A binder to this site on the ABM domain-containing protein faced a mixed chemical problem: a largely helical surface on which small alanine side chains offered little to grip, while glutamate and arginine would give up contact with water if covered. All structures and outcomes below were computed, and no affinity was measured.

Target sequence: MSEVAVVALIVAKPGAEAKLLEQLEGIVGPTRSEEGALQYDLHRDLQEPRRFIFIERWASEAALAAHARSAHIDAYKRAAADWIESSEIRVASKVA

Starting antibody Fv: VH: QVQLQESGPGLVKPSQTLSLTCSFSGFSSSNSLTSDGWIRQPSGKGLEWLAYISFYGKTYYNPSLKSRLTISKDTSKNQVSLKITSVTAADTAVYFCARLILYDDEYWGQGTLVTVSS VL: DIQMTQSTSSLSASVGDRVTITCRASQRINKYLAWYQQKPGKAVKLLIYYASNLESGVPSRFSGSGSGTDYTLTISSLQQEDFATYFCQQLKSDVRTFGQGTKLEIK

Co-folded model of the target and the binder:
């Protein structure tokens, strides 16, 4: 099984940055407890304070798929939907 | 309305190549991270996984069917295809395609019957 | 390959019963297990993923549990529409294997 890397970018609506950040912080602990979670780190863009960045590593595609459908991600999606302007997810394999 | 539609020949002669196509419609373009696969079910028997293409394009095959299988994806046509070479009566089954969308649900087609017969 | 065993091929029950279907893996699969429902003439439907997570739109009477090698699907109060064949599938390895199925029949 090959590791996969993920970069997720989530942009808050103007004025919703603190609310979105609270929700994003709330999924870090539960996600790090998942079986295949090797890295799950939340960052804030230094030039755009409304943009949050996850840098992630997963033991396998199966681990990432299970994470994407976890109870804490489902709850997060429902709770944060009105505060998200946009999101983008890139999944990659390590080259070097 | 999300839909997966299998398309196949219905009847194939032994030793020929079976070609199947799964067409996807009603999916949002923003859900580009998909894992697509094929499953089959002989009459009165269980489900047998055949092949899938991962979220980043790597292909995986059921080793019991060895090198007889080829899965491919044509994103411009929204299609995933399966080929099975050198078919025998043992390849007679209902064939299903399925799609898992990352951060979303898993969807299955209704299946298409393929009969291998002289 | 990781073999998946559903020891009961057929199970009879009545509407309202609590039903448990079991699935055992030949090695640890770390909850990388899904449950599917299949009715004659209908599409195969995913019910449970990651051993215990309920798929969108699936009634709450369905639940999954287990860890390591032993997993269960439970229907807390059986409904008429739940009579079907149920399959488990492991997704731990690249070779994704199904159990042989358990047919749930009306008594």

The prefixes H: and L: mark the binder's heavy and light chains, and target residues carry no prefix. Numbering runs sequentially along each chain.

## Design 1

The binder with H:F55M was predicted to match the starting design. In CDR-H2, methionine kept the backbone hydrogen bond and packing with E61 while exchanging A65 for V91, suggesting that a flexible hydrophobic chain could substitute for the ring. The mutation was not retained.

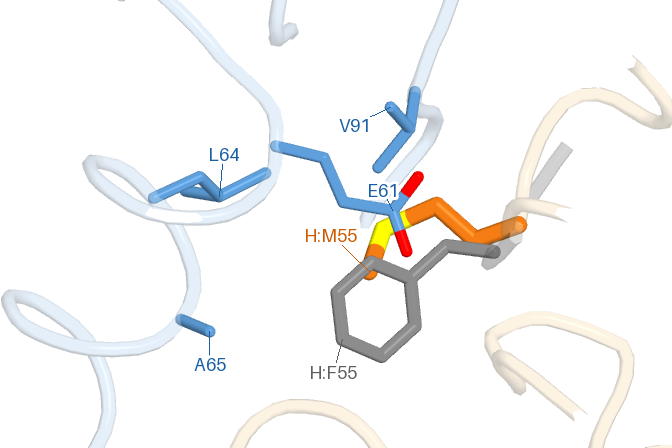
H:F55M with E61, L64, A65 and V91, showing the old side chain in gray, the new in orange and target residues in blue. Dashes in these pictures mark polar contacts in a single prediction; only those that persist from model to model count as bonds in the text.

## Design 2

Computation placed H:F55N+H:D104Q far below the starting design. H:F55 had packed against E61 and A65, and H:D104 in CDR-H3 had made a backbone hydrogen bond to R69. The variant could not be positioned reliably, so lost hydrophobic packing was only a possible cause.

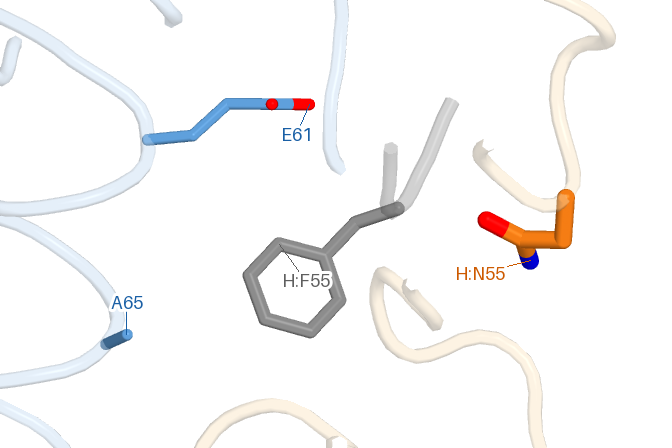
H:F55N laid onto the earlier design's pose, beside E61 and A65.

## Design 3

With H:S54R+L:D94F, the complex was expected to form about as readily as before. Arginine replaced a CDR-H2 hydrogen bond to E61 with a salt bridge, but H:F55 shifted its packing from E61 and A65 to V91. In CDR-L3, L:F94 gave up aspartate's contact with M1. Gains and losses may have cancelled, and the starting design stood.

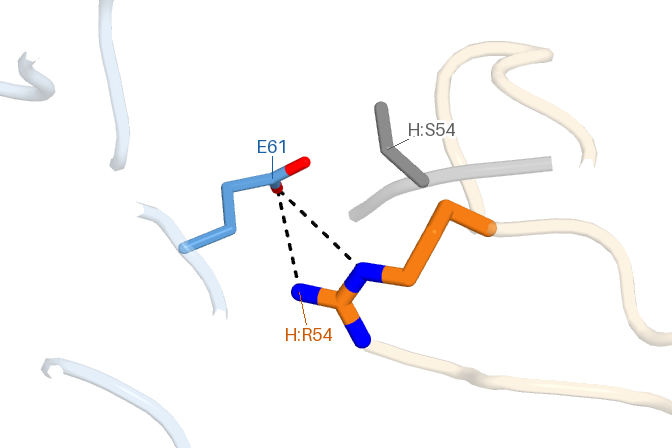
H:S54R beside E61.

## Design 4

For H:L100F+L:K92S, predicted binding was stronger than the starting design's. The CDR-H3 leucine had only grazed A65 and R69, whereas the larger phenylalanine packed against both. Serine in CDR-L3 removed a positive charge and a marginal contact with M1, while H:Y56 replaced H:S54 as a hydrogen-bond partner of E61. Either mutation could have been responsible, and both were carried forward.

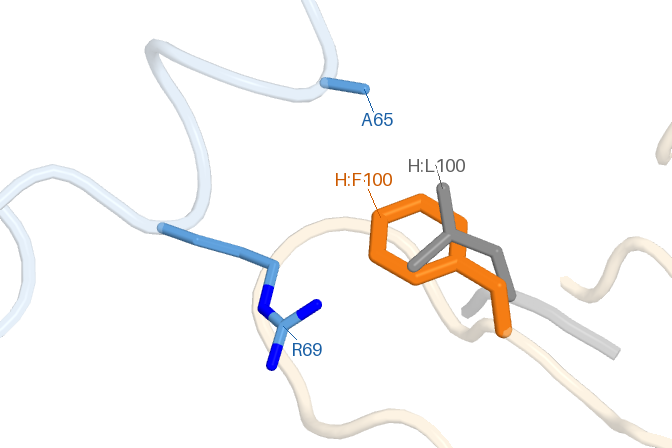
H:L100F with A65 and R69.

## Design 5

H:D104T+L:S92T was modelled as far looser than the best design so far. Like the aspartate in that design, H:T104 only brushed R69 and K77, and neither residue at L:92 engaged the target steadily. H:D105 even gained a salt bridge to R69, so the contacts did not explain the loss.

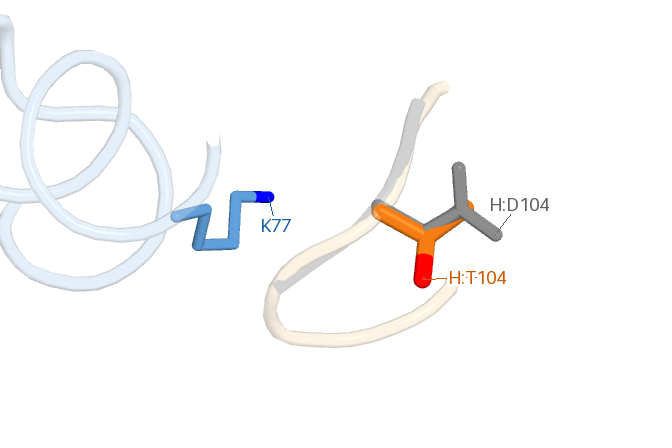
H:D104T beside K77.

## Design 6

The binder with L:Y32T+L:S93N was predicted to equal the best design so far and was not adopted. In CDR-L1, threonine packed against A66 where tyrosine had covered A62 and A63, apparently an even trade. The CDR-L3 mutation merely moved a faint contact from M1 to A62.

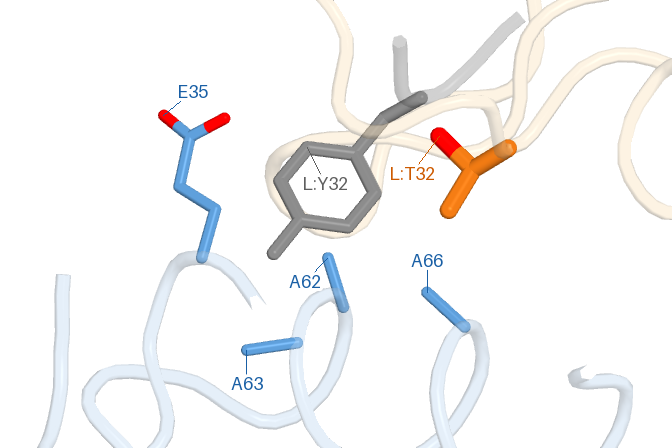
L:Y32T with E35, A62, A63 and A66.

## Design 7

Prediction put H:Y52S below the best design so far. This CDR-H2 tyrosine had touched E61 only lightly, and serine made no lasting contact. The ring may have supported the loop or kept a hydroxyl within reach of the carboxylate.

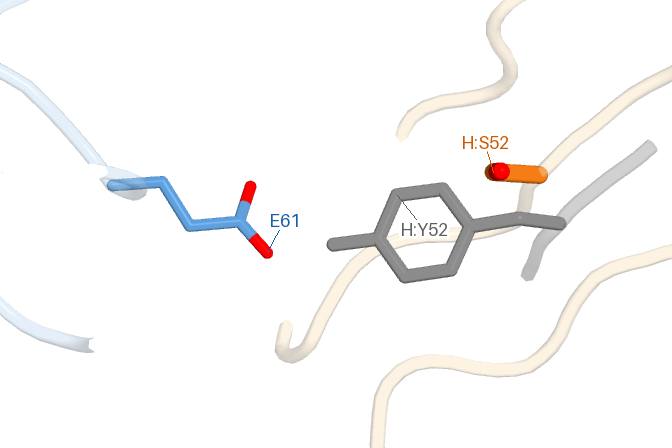
H:Y52S beside E61.

## Design 8

After H:F100Y+L:N53W, the complex was expected to form as readily as with the best design so far. H:Y100 added a hydrogen bond to the A65 backbone, and tryptophan in CDR-L2 turned slight contacts into packing against A66, R69 and S70. H:Y56 lost its hold on E61, however, perhaps offsetting these gains. Neither mutation was kept.

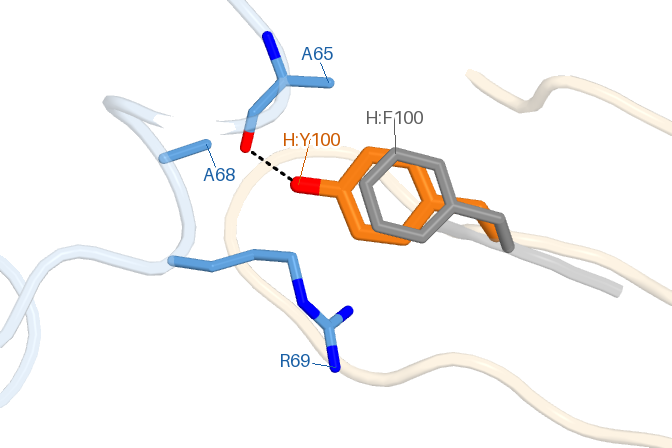
H:F100Y with A65, A68 and R69.

## Design 9

For L:Y50R+L:E55R, expected binding was much weaker than for the best design so far. Within CDR-L2, L:R50 preserved packing against A66 and added E35, but L:R55 lost the salt bridge to R69. Placing a positive charge near that arginine was the likelier cause.

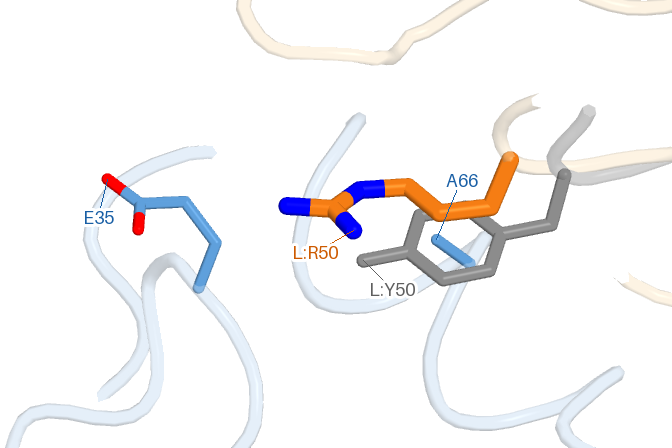
L:Y50R with E35 and A66.

## Design 10

L:Y32R+L:Y49Q was computed to bind more loosely than the best design so far. L:R32 exchanged A62 for A66 and hydrogen-bonded to the E35 backbone. In the framework, L:Q49 bonded to R69 but no longer to its backbone. The L:E55 salt bridge also vanished, suggesting a disturbed arrangement around R69.

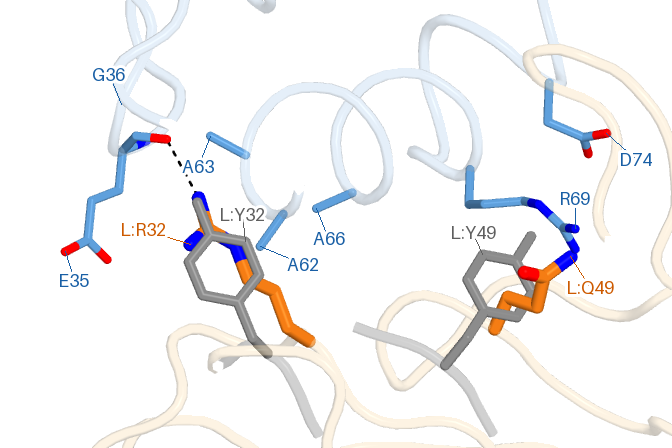
L:Y32R+L:Y49Q with E35, A62, A63, A66 and R69.

## Design 11

The binder with L:Y32F+L:E55Y was predicted to underperform the best design so far. L:F32 extended its packing to E35 and A66, but neutral L:Y55 scarcely reached R69, and H:Y56 lost E61. Added packing apparently could not repay the lost polar interactions.

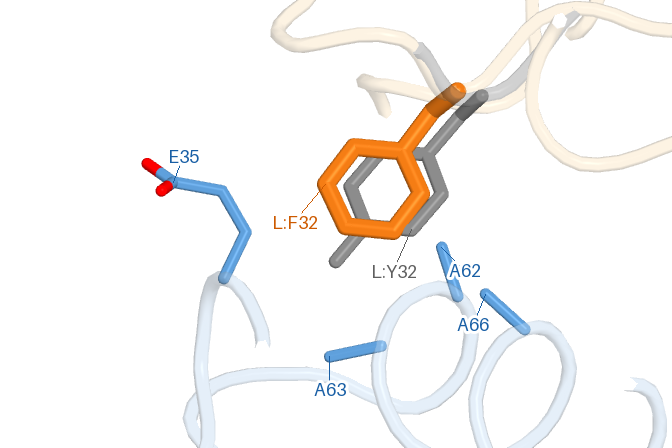
L:Y32F with E35, A62, A63 and A66.

## Design 12

Computation placed H:F100E level with the best design so far, and phenylalanine was retained. Glutamate gave up the packing against A65 and R69 and formed no stable contact in return. The contacts did not explain this tolerance, which implied that the ring was dispensable.

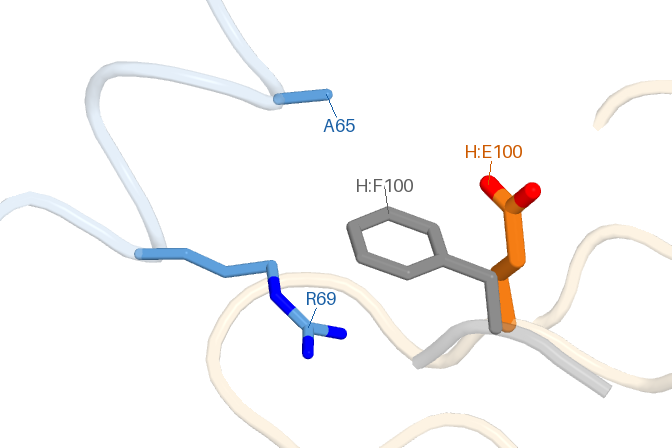
H:F100E with A65 and R69.

## Design 13

With H:F100Q+L:N30G, the complex was expected to form less readily than with the best design so far. Glutamine only skimmed R69, and H:Y56 lost its bond to E61, although H:D104 and H:D105 engaged R69. Contact between L:30 and E35 stayed slight. Glycine may have loosened CDR-L1, but its effect was not isolated.

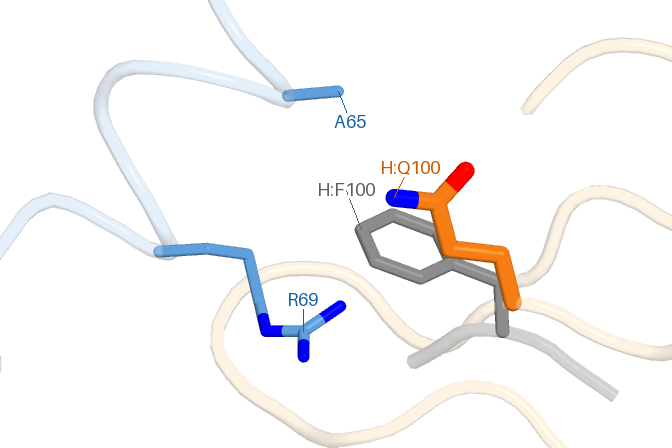
H:F100Q with A65 and R69.

## Design 14

For H:F100L+L:D94S, predicted binding was weaker than for the best design so far. Restoring leucine left only glancing contacts with A65 and R69, while L:94 remained at the edge of M1. Since H:F100E had shed the same packing without penalty, that loss alone was an insufficient explanation.

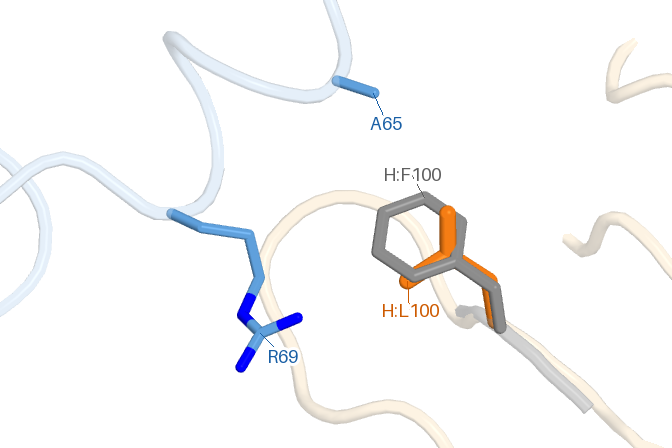
H:F100L with A65 and R69.

## Design 15

H:F100Y+L:L91N was modelled as much looser than the best design so far. Tyrosine packed against R69 but not A65, and asparagine in CDR-L3 lost leucine's faint contact with A62. Because design 8 had tolerated H:F100Y, suspicion fell on L:L91N, whose polar amide may have disrupted packing within the antibody.

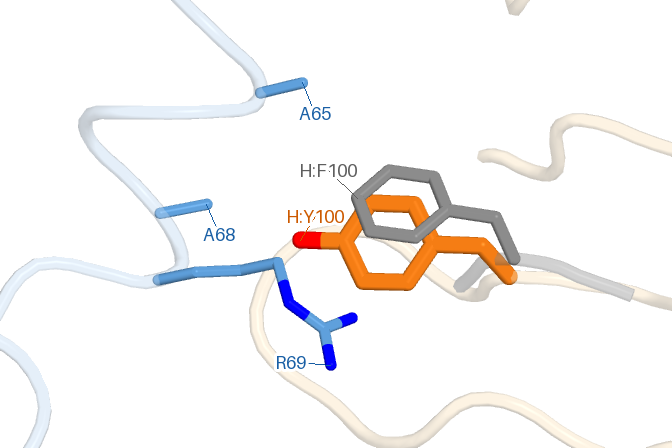
H:F100Y with A65, A68 and R69.

## Design 16

After H:I101P, the complex was expected to form more readily than with the best design so far. Neither residue contacted the target consistently, so proline probably acted by constraining CDR-H3. H:F100 lost its packing and H:L102 left L64, while CDR-H2 gained: H:Y52 hydrogen-bonded to E61, H:F55 packed against L64, and H:Y56 against V91. The mutation was carried forward.

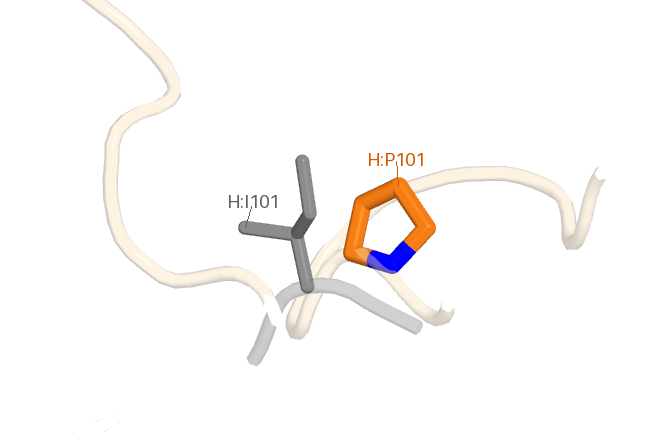
H:I101P, with no target residue near enough to be drawn.

## Design 17

For L:N30S+L:V95H, expected binding was stronger than for the best design so far. Serine's hydroxyl in CDR-L1 hydrogen-bonded to E35, which asparagine had hardly reached. In CDR-L3, neither valine nor histidine held a target contact. The new bond was a plausible cause, although histidine could have acted indirectly, and both mutations were kept.

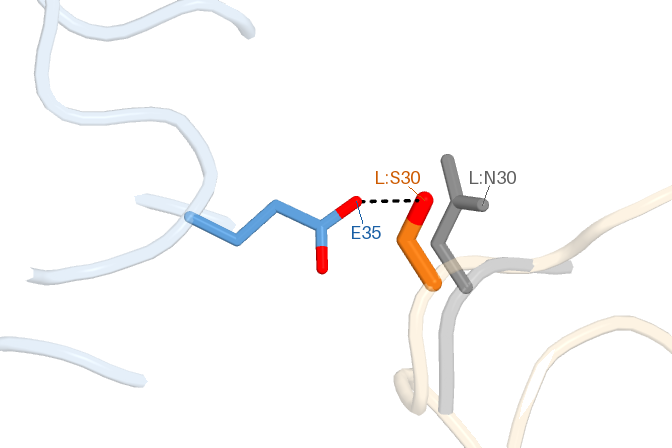
L:N30S beside E35.

## Requirements of the site

The best design overall combined H:L100F+H:I101P+L:N30S+L:K92S+L:V95H. It had a confidently modelled interface and was predicted to bind far better than the starting Fv.

Its sequence: VH: QVQLQESGPGLVKPSQTLSLTCSFSGFSSSNSLTSDGWIRQPSGKGLEWLAYISFYGKTYYNPSLKSRLTISKDTSKNQVSLKITSVTAADTAVYFCARFPLYDDEYWGQGTLVTVSS VL: DIQMTQSTSSLSASVGDRVTITCRASQRISKYLAWYQQKPGKAVKLLIYYASNLESGVPSRFSGSGSGTDYTLTISSLQQEDFATYFCQQLSSDHRTFGQGTKLEIK

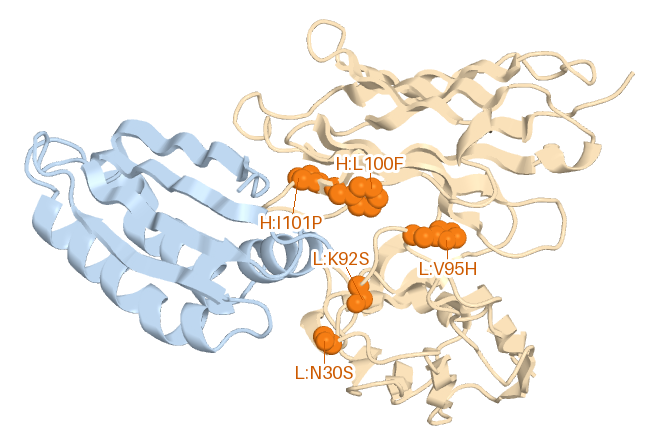
The final complex, with the target pale blue, the binder pale orange and side chains that differ from the start as orange spheres.

The predictions favored a binder that surrounded two charged residues with complementary partners. E61 received hydrogen bonds from H:Y52, H:Y56 and H:Y60 and a salt bridge from L:R96. R69 paired with the acidic L:E55 and H:D105, supported by hydrogen bonds with L:Y49 and H:D104. A small hydroxyl at L:30 suited E35.

Large hydrophobic side chains covered the nonpolar surface: H:F55 lay against L64, I89 and V91, H:L33 against I89, H:L102 and H:Y103 around A68, and L:Y32 and L:Y50 over A62, A63 and A66. Proline was favored at H:101 without direct contact, whereas H:100 accepted quite different side chains.

The predictions argued against shrinking H:Y52 to serine. Less certainly, because the mutations came in pairs, they also disfavored breaking the salt bridge between L:E55 and R69, replacing H:D104, or making H:F55 or L:L91 polar. Extra contacts brought no predicted benefit in the designs that sacrificed that salt bridge.